The target is a putative IMPACT (Imprinted ancient) family translation regulator from Deinococcus.

Target sequence, possibly a single domain: MNLGTGGLVRAYGGTAAACLSAAPRTLVRPRQTLTVSVPFEHVGALYHLLGTLDTVRGEETYGAHGVTLGAQLYPEDAGAFTRHLLDATRGAAVIEHGRGGA

Starting nanobody, numbered sequentially along the chain: QVQLQESGGGLVQAGGSLRLSCAASGRTSSIFSMGWFRQAPGKEREFVATIMWDPGFPYYTDSVKGRFTISRDNAKNTVYLQMNSLKPDDTAVYYCAASSDPYGPLDDLEDYDYWGQGTQVTVSS

Co-folded model of the target and the binder:
Amino acid sequence: MNLGTGGLVRAYGGTAAACLSAAPRTLVRPRQTLTVSVPFEHVGALYHLLGTLDTVRGEETYGAHGVTLGAQLYPEDAGAFTRHLLDATRGAAVIEHGRGGA
Amino acid sequence: QVQLQESGGGLVQAGGSLRLSCAASGRTSSIFSMGWFRQAPGKEREFVATIMWDPGFPYYTDSVKGRFTISRDNAKNTVYLQMNSLKPDDTAVYYCAASSDPYGPLDDLEDYDYWGQGTQVTVSS
């Protein structure tokens, strides 16, 4: 069987899929989860910063206050992202860190 | 670098409609958002509406929500402002503006690097 996985599958300290046909195991680089809220006038900064990073975007919620977005980023990017977004929004962004796999 | 040309201004009765257009030329690949500001006599220039080039997120000042619609045609490098249910208080010179700074607030005059010459909108009662 010379077909690899059907997509990008990476296992990093997590549960690997078991397969009796010996599918290749891919190392997973874990991302950590952030929940980010910005006022509408700062949505440009949010989308731009996320676009410069290797991220997985989650649900968007639109409310009277602005946009709330879930995002998964690599741990090495999270600190700089947080600092840049807070700077760009003059502290108006709200960022909640979640646990990533380790 | 970027030049902006507005059109579509004019005289209209209250309750009427106008559509403004703003065509961008030059180094348009540097544009992150385009929008409209307005200045009534004796007042400071104020934010009206803006749209991000991608993903096309529109944002409006409160006084025009539900009446004005901003849209874009990226192939023509043009933004449109459809103004419905016009009121005498909407009378102003309308300026097209473009920003090359993705980090600035969308509604901040100082974030916009390029400006059109302005087009007069007059709403008669």

Every structure and effect described here comes from computational prediction, and none has been measured.

## Round 1

Problem: In the binder's CDR3, Y103 hydrogen-bonds to target H48 and contacts L49 and A88, while D107 lies against the like-charged target E41. Is the Y103F/D107Y variant a weaker or stronger partner?

Solution: Far weaker, the prediction suggests, with no reliable placement on the target. Phenylalanine lacks the hydrogen-bonding hydroxyl and tyrosine adds bulk at 107, but neither can be singled out. The starting design remains the incumbent, the best so far.

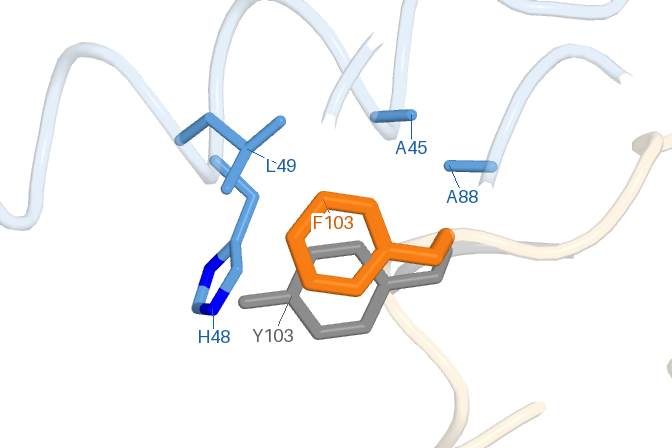
Y103F overlaid on the earlier pose, with the old side chain gray, the new one orange, and target A45, H48, L49 and A88 blue. Dashes in these pictures mark polar contacts in a single prediction; only those that persist from model to model count as bonds in the text.

## Round 2

Problem: Binder M52, in CDR2, rests on target V43, G44 and Y47. CDR3's L106 touches target E41, and their backbones share a hydrogen bond. Determine whether M52L/L106V retains, exceeds or falls short of the incumbent's binding.

Solution: It is predicted to fall far short, and its position is uncertain. Both substitutions stay hydrophobic but shorten or branch the side chain, so shape may matter here.

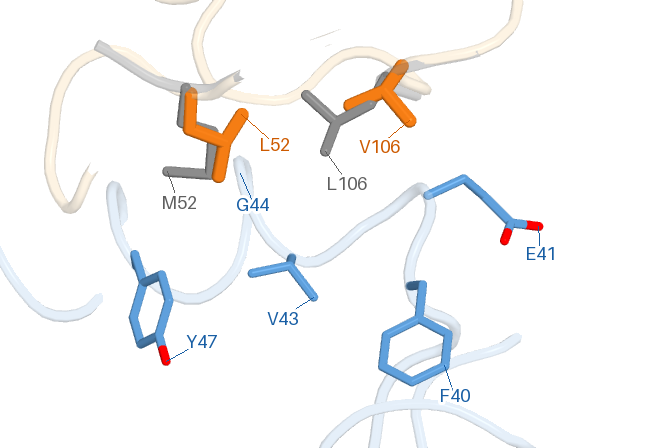
M52L and L106V overlaid on the earlier pose beside target F40, E41, V43, G44 and Y47.

## Round 3

Problem: Binder P105 sits against target E41 and H42, between Y103 at target H48 and L106 at target E41. CDR1's I31 makes no lasting contact. Before I order I31L/Y103E/P105R/L106F, does it hurt binding?

Solution: Yes, predicted binding suffers badly, and no dependable complex emerges. Burying glutamate near target L49 and A88 could be costly, though it is only one of four changes.

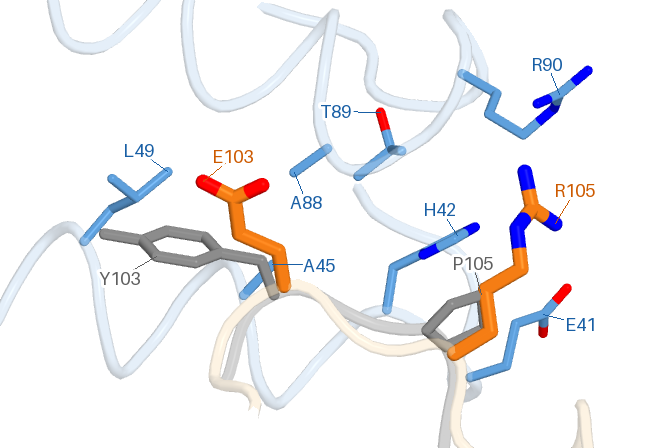
Y103E and P105R overlaid on the earlier pose near target E41, H42, A45, L49, A88 and R90.

## Round 4

Problem: Binder Y103 bonds to target H48, and P105 leans on target E41 and H42. P58 in CDR2 and D111 in CDR3 have no steady contacts. Is P58T/Y103L/P105S/D111S a weaker or stronger partner?

Solution: Stronger, by prediction, and all four substitutions enter the incumbent. L103 gives up the hydrogen bond but contacts target A45 as well as H48, L49 and A88. S105 only grazes E41 and H42, while T58 and S111 stay off the interface. Leucine may suit this largely nonpolar helical patch, although the credit cannot be divided.

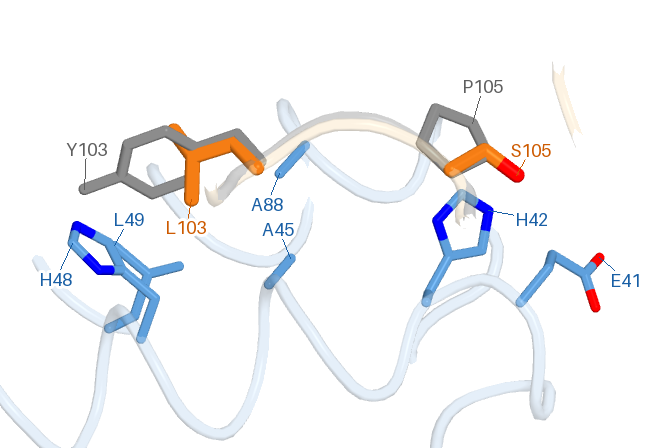
Y103L and P105S with target E41, H42, A45, H48, L49 and A88.

## Round 5

Problem: Binder S105 brushes target E41 and H42, and L106 holds the backbone hydrogen bond to E41. Does S105G/L106P retain, exceed or fall short of the incumbent's binding?

Solution: It falls well short in the prediction, with no trustworthy binding position. Proline has no backbone NH and glycine loosens a loop, so either might disturb the pairing with E41.

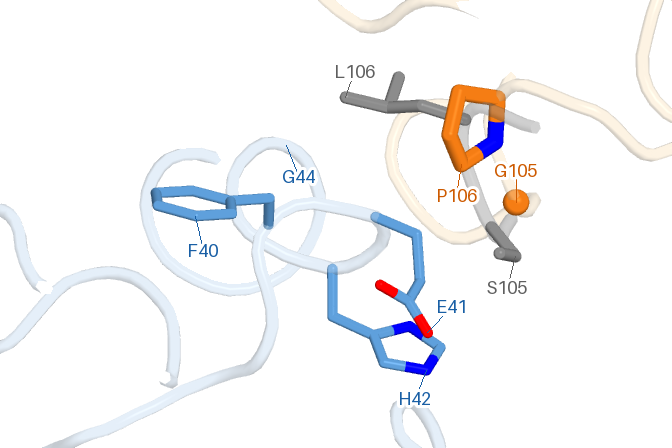
L106P and S105G near target F40, E41, H42 and G44.

## Round 6

Problem: Binder D107 lies against target E41, acid beside acid, and CDR2's G56 has no regular contact. Before G56V/D107N goes on the order sheet, does it hurt binding?

Solution: No, it is predicted to help, and both substitutions carry forward. N107 still touches E41, while V56 makes no steady contact. An amide of similar size probably relieves the charge repulsion, though valine could contribute by shaping CDR2.

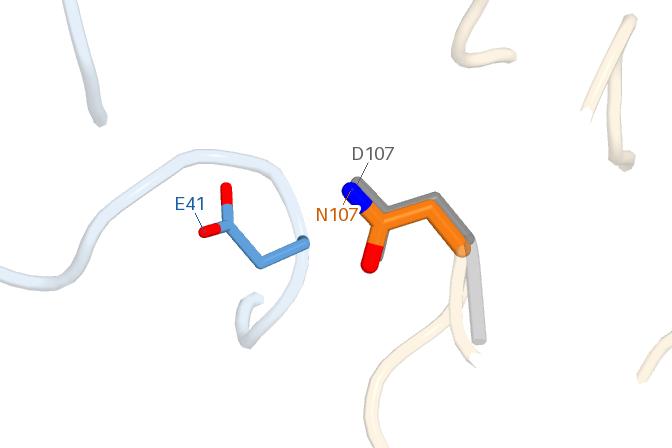
D107N beside target E41.

## Round 7

Problem: Binder P55, in CDR2, contacts target Y47, and L103 now rests on target A45, H48 and L49. Is P55Y/L103V a weaker or stronger partner?

Solution: Weaker, it appears from the prediction, so the incumbent stays. Y55 keeps the Y47 contact, and binder M52 touches that ring too. V103 meets the same residues as leucine, plus A88. These contacts do not explain the loss.

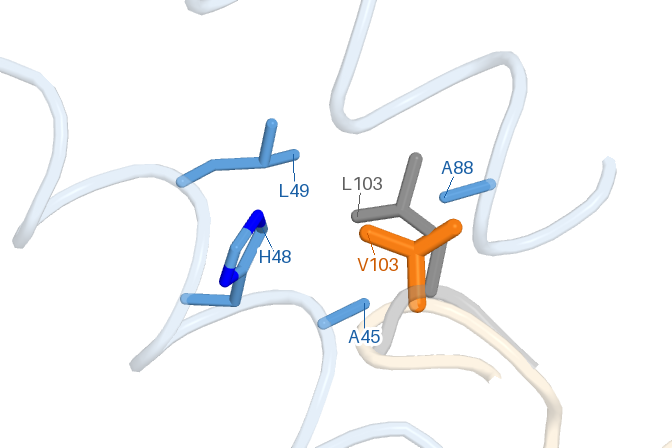
L103V among target A45, H48, L49 and A88.

## Round 8

Problem: Binder L103 contacts target A45, H48 and L49, S105 skims target E41 and H42, and N107 touches E41. CDR1's S33 has no stable contact. Determine whether S33N/L103Y/S105L/N107D retains, exceeds or falls short of the incumbent's binding.

Solution: Its computed binding falls far short. Y103 adds target A88 but lacks its original hydrogen bond, L105 presses on E41 and H42, and N33 remains uninvolved. D107 again puts negative charge beside E41, a plausible part of the cost.

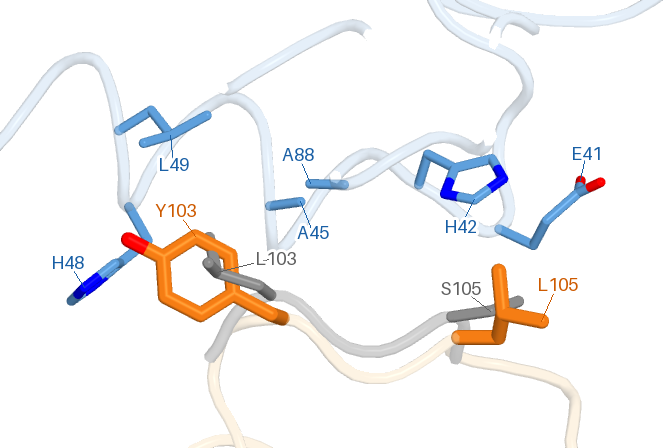
L103Y and S105L with target E41, H42, A45, H48, L49 and A88.

## Round 9

Problem: Binder Y59, in CDR2, lies on target F40 and E41, and L106 pairs with the E41 backbone. Would ordering Y59R/L106W mean hurting binding?

Solution: Yes, expected binding drops sharply, and the variant cannot be placed with confidence. Arginine might complement E41, but losing the ring beside F40 or adding bulk at 106 may outweigh that.

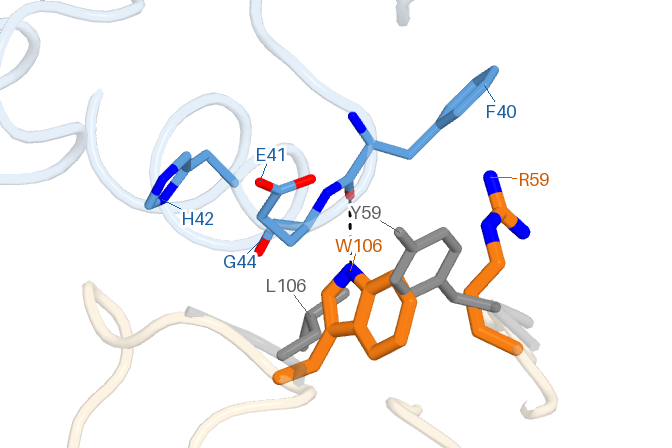
L106W and Y59R near target F40, E41, H42 and G44.

## Round 10

Problem: Binder L103 sits on target A45, H48 and L49, S105 grazes target E41 and H42, N107 meets E41, and T58 has no steady partner. Is T58P/L103D/S105L/N107T weaker or stronger?

Solution: Much weaker, as modelled, with no credible bound arrangement. As in round 3, an acid at 103 faces a mostly nonpolar patch, but the other substitutions may share the blame.

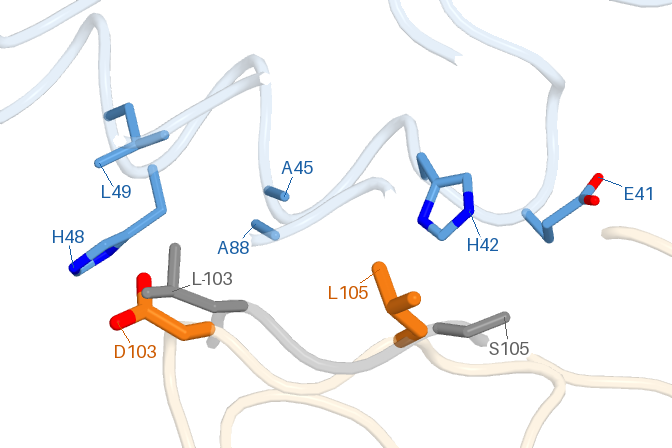
L103D and S105L overlaid on the earlier pose beside target E41, H42, A45, H48, L49 and A88.

## Round 11

Problem: In the binder's CDR2, F57 contacts target F40 and V43, and Y59 contacts target F40 and E41. Does F57W/Y59R retain, exceed or fall short of the incumbent's binding?

Solution: The prediction puts it far short. W57 keeps its partners and extends to target Y62 and V67. R59 touches F40 but loses E41, forming no salt bridge. The wider reach of tryptophan may not make up for losing the tyrosine, or may itself be a poor fit.

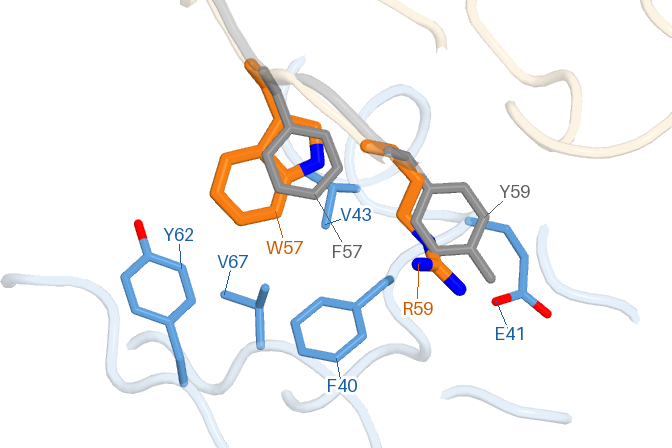
F57W and Y59R with target F40, E41, V43, Y62 and V67.

## Round 12

Problem: Binder P55 rests on target Y47 and CDR3's P102 on target H48. CDR1's F32 lightly touches H48, as S105 does target E41 and H42. Before I order F32D/P55A/P102S/S105L, does it hurt binding?

Solution: Yes, predicted binding suffers greatly, and the docking is uncertain. Replacing both prolines could relax the loops and remove ring surfaces facing Y47 and H48, though the cause is unresolved.

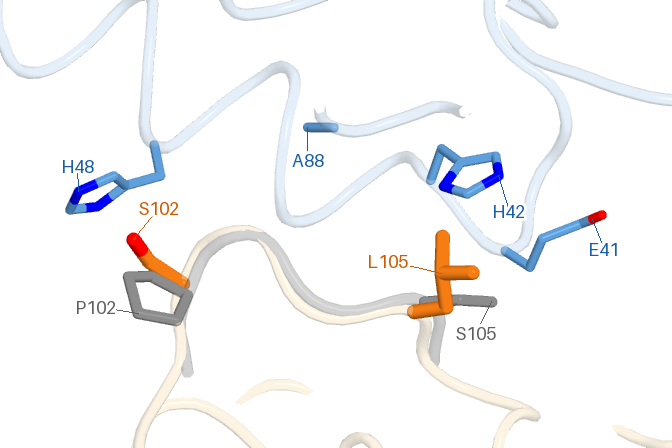
S105L and P102S overlaid on the earlier pose near target E41, H42, H48 and A88.

## Round 13

Problem: Binder P55 touches target Y47, and Y59 spans target F40 and E41. Is P55M/Y59T a weaker or stronger partner?

Solution: Weaker, according to the prediction. M55 still meets Y47, but T59 loses E41 and scarcely reaches F40. The binder shifts, and its M52 leaves target V43. Threonine is probably too short to stand in for the aromatic ring, although M55 may contribute.

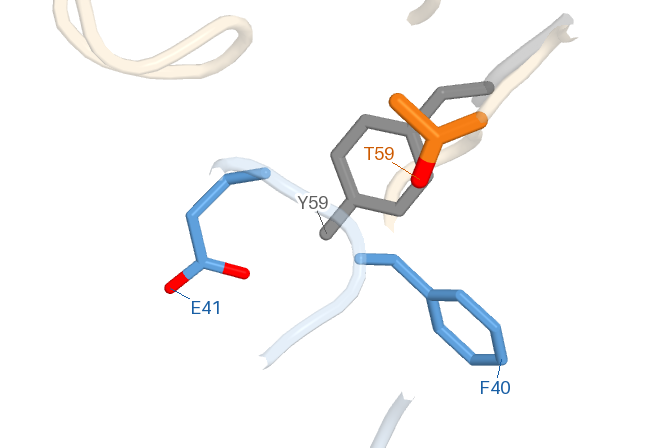
Y59T beside target F40 and E41.

## Round 14

Problem: Binder L103 lies against target A45, H48 and L49, while S105 makes slight contact with target E41 and H42. Determine whether L103I/S105Y retains, exceeds or falls short of the incumbent's binding.

Solution: It is computed to fall far short, without a convincing position on the target. Isoleucine branches close to the backbone, like valine in round 7, and tyrosine may crowd position 105. Either could distort CDR3.

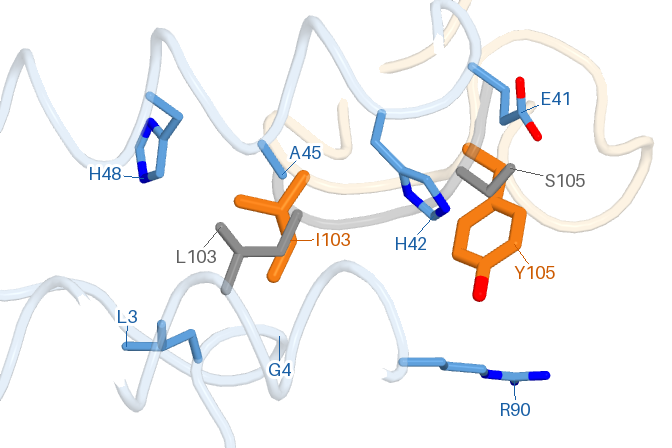
L103I and S105Y near target L3, G4, E41, H42, A45, H48 and R90.

## Round 15

Problem: Binder F57 nestles against target F40 and V43, and P102 against target H48. If I put F57Y/P102M on the order sheet, does binding suffer?

Solution: Yes, heavily, in the prediction. Y57 keeps V43 and trades packing against F40 for a hydrogen bond to its backbone. M102 still touches H48, and binder M52 swaps target V43 for Y47. The new bond may not repay the altered packing or the loss of proline's rigidity.

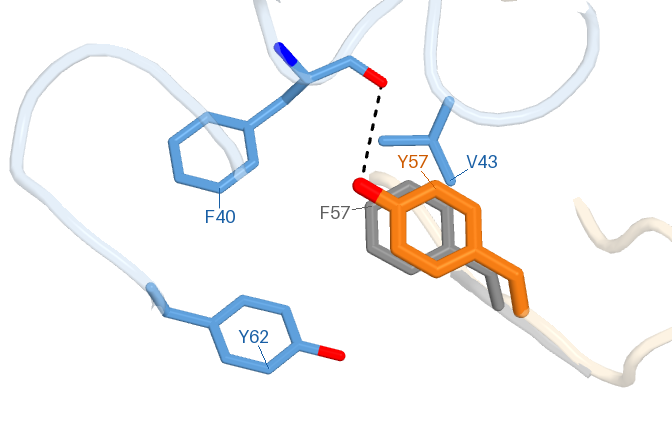
F57Y with target F40, V43 and Y62.

## Round 16

Problem: Binder F32 just brushes target H48, and L106 meets target E41 through packing and a backbone hydrogen bond. Is F32I/L106W weaker or stronger?

Solution: Far weaker, the model indicates. W106 keeps the bond and spreads onto target F40, V43 and G44, while I32 has no steady contact. Binder L103 gains target A88, but M52 loses V43. Tryptophan may be displacing M52, though the change at 32 could also matter.

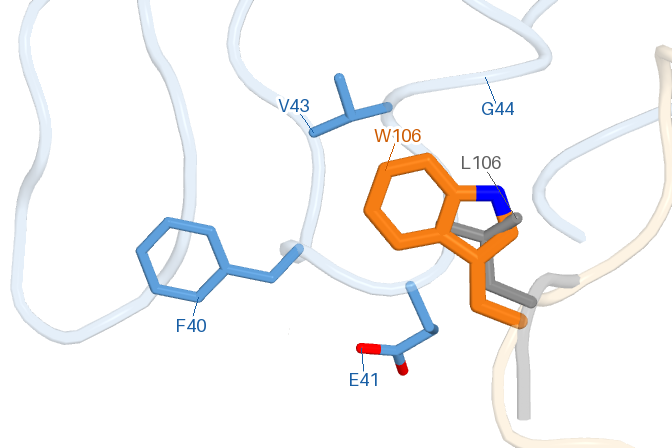
L106W against target F40, E41, V43 and G44.

## Round 17

Problem: Binder Y59 covers target F40 and E41, and L103 contacts target A45, H48 and L49. N107 touches E41, while S105 skims E41 and H42. Does Y59E/L103M/S105I/N107W retain, exceed or fall short of the incumbent's binding?

Solution: Predicted binding falls far short, and no reliable complex is found. Glutamate at 59 would bring negative charge near E41, and the larger residues at 105 and 107 might crowd it, but their effects cannot be separated.

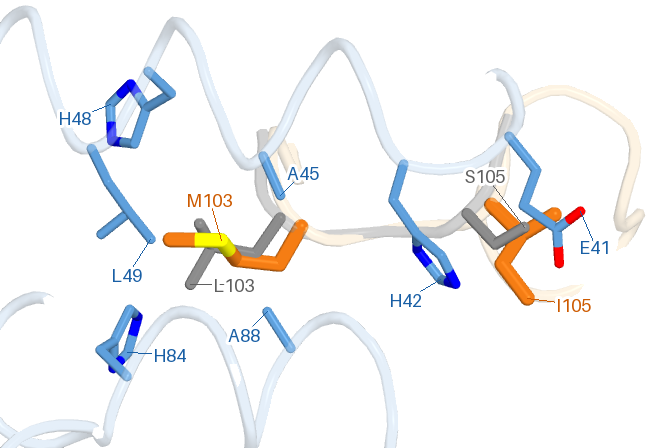
L103M and S105I near target E41, H42, A45, H48, L49, H84 and A88.

## What the predictions favor

The best design is the incumbent from round 6, carrying G56V, P58T, Y103L, P105S, D107N and D111S. Its interface is modelled with confidence, and it is predicted to bind far better than the start.

Final sequence: QVQLQESGGGLVQAGGSLRLSCAASGRTSSIFSMGWFRQAPGKEREFVATIMWDPVFTYYTDSVKGRFTISRDNAKNTVYLQMNSLKPDDTAVYYCAASSDPLGSLNDLESYDYWGQGTQVTVSS

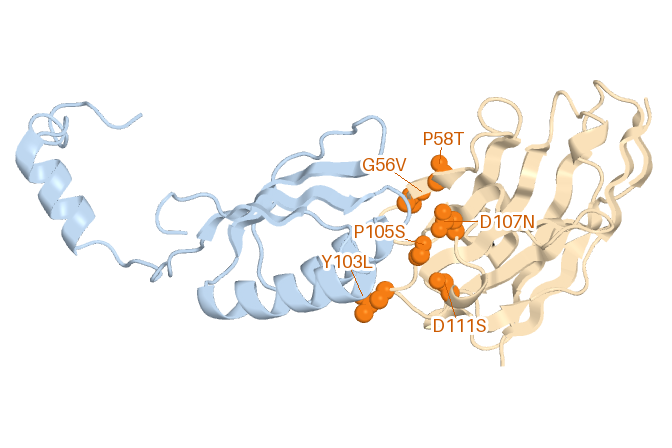
The final complex, with the target pale blue, the binder pale orange and the side chains that differ from the start as orange spheres.

Every round combines substitutions, so the preferences at individual positions are inferences. On the target's helical surface, the predictions favor nonpolar binder side chains: M52 against V43 and G44, P55 against Y47, P102 against H48, and L103 against A45, H48 and L49. A hydrogen bond from 103 to H48 appears dispensable.

At the target's F40 to H42 loop, they favor the binder's aromatic F57 and Y59, L106 with its backbone hydrogen bond to E41, a small serine at 105 and a neutral asparagine at 107.

They argue against acids near target E41 or at binder position 103, against large residues at 105, and against replacing Y59, L106 or the prolines at 55 and 102. Extra contacts alone are a poor guide, since the variants with tryptophan at 57 or 106 can touch more of the target yet are predicted to bind far worse.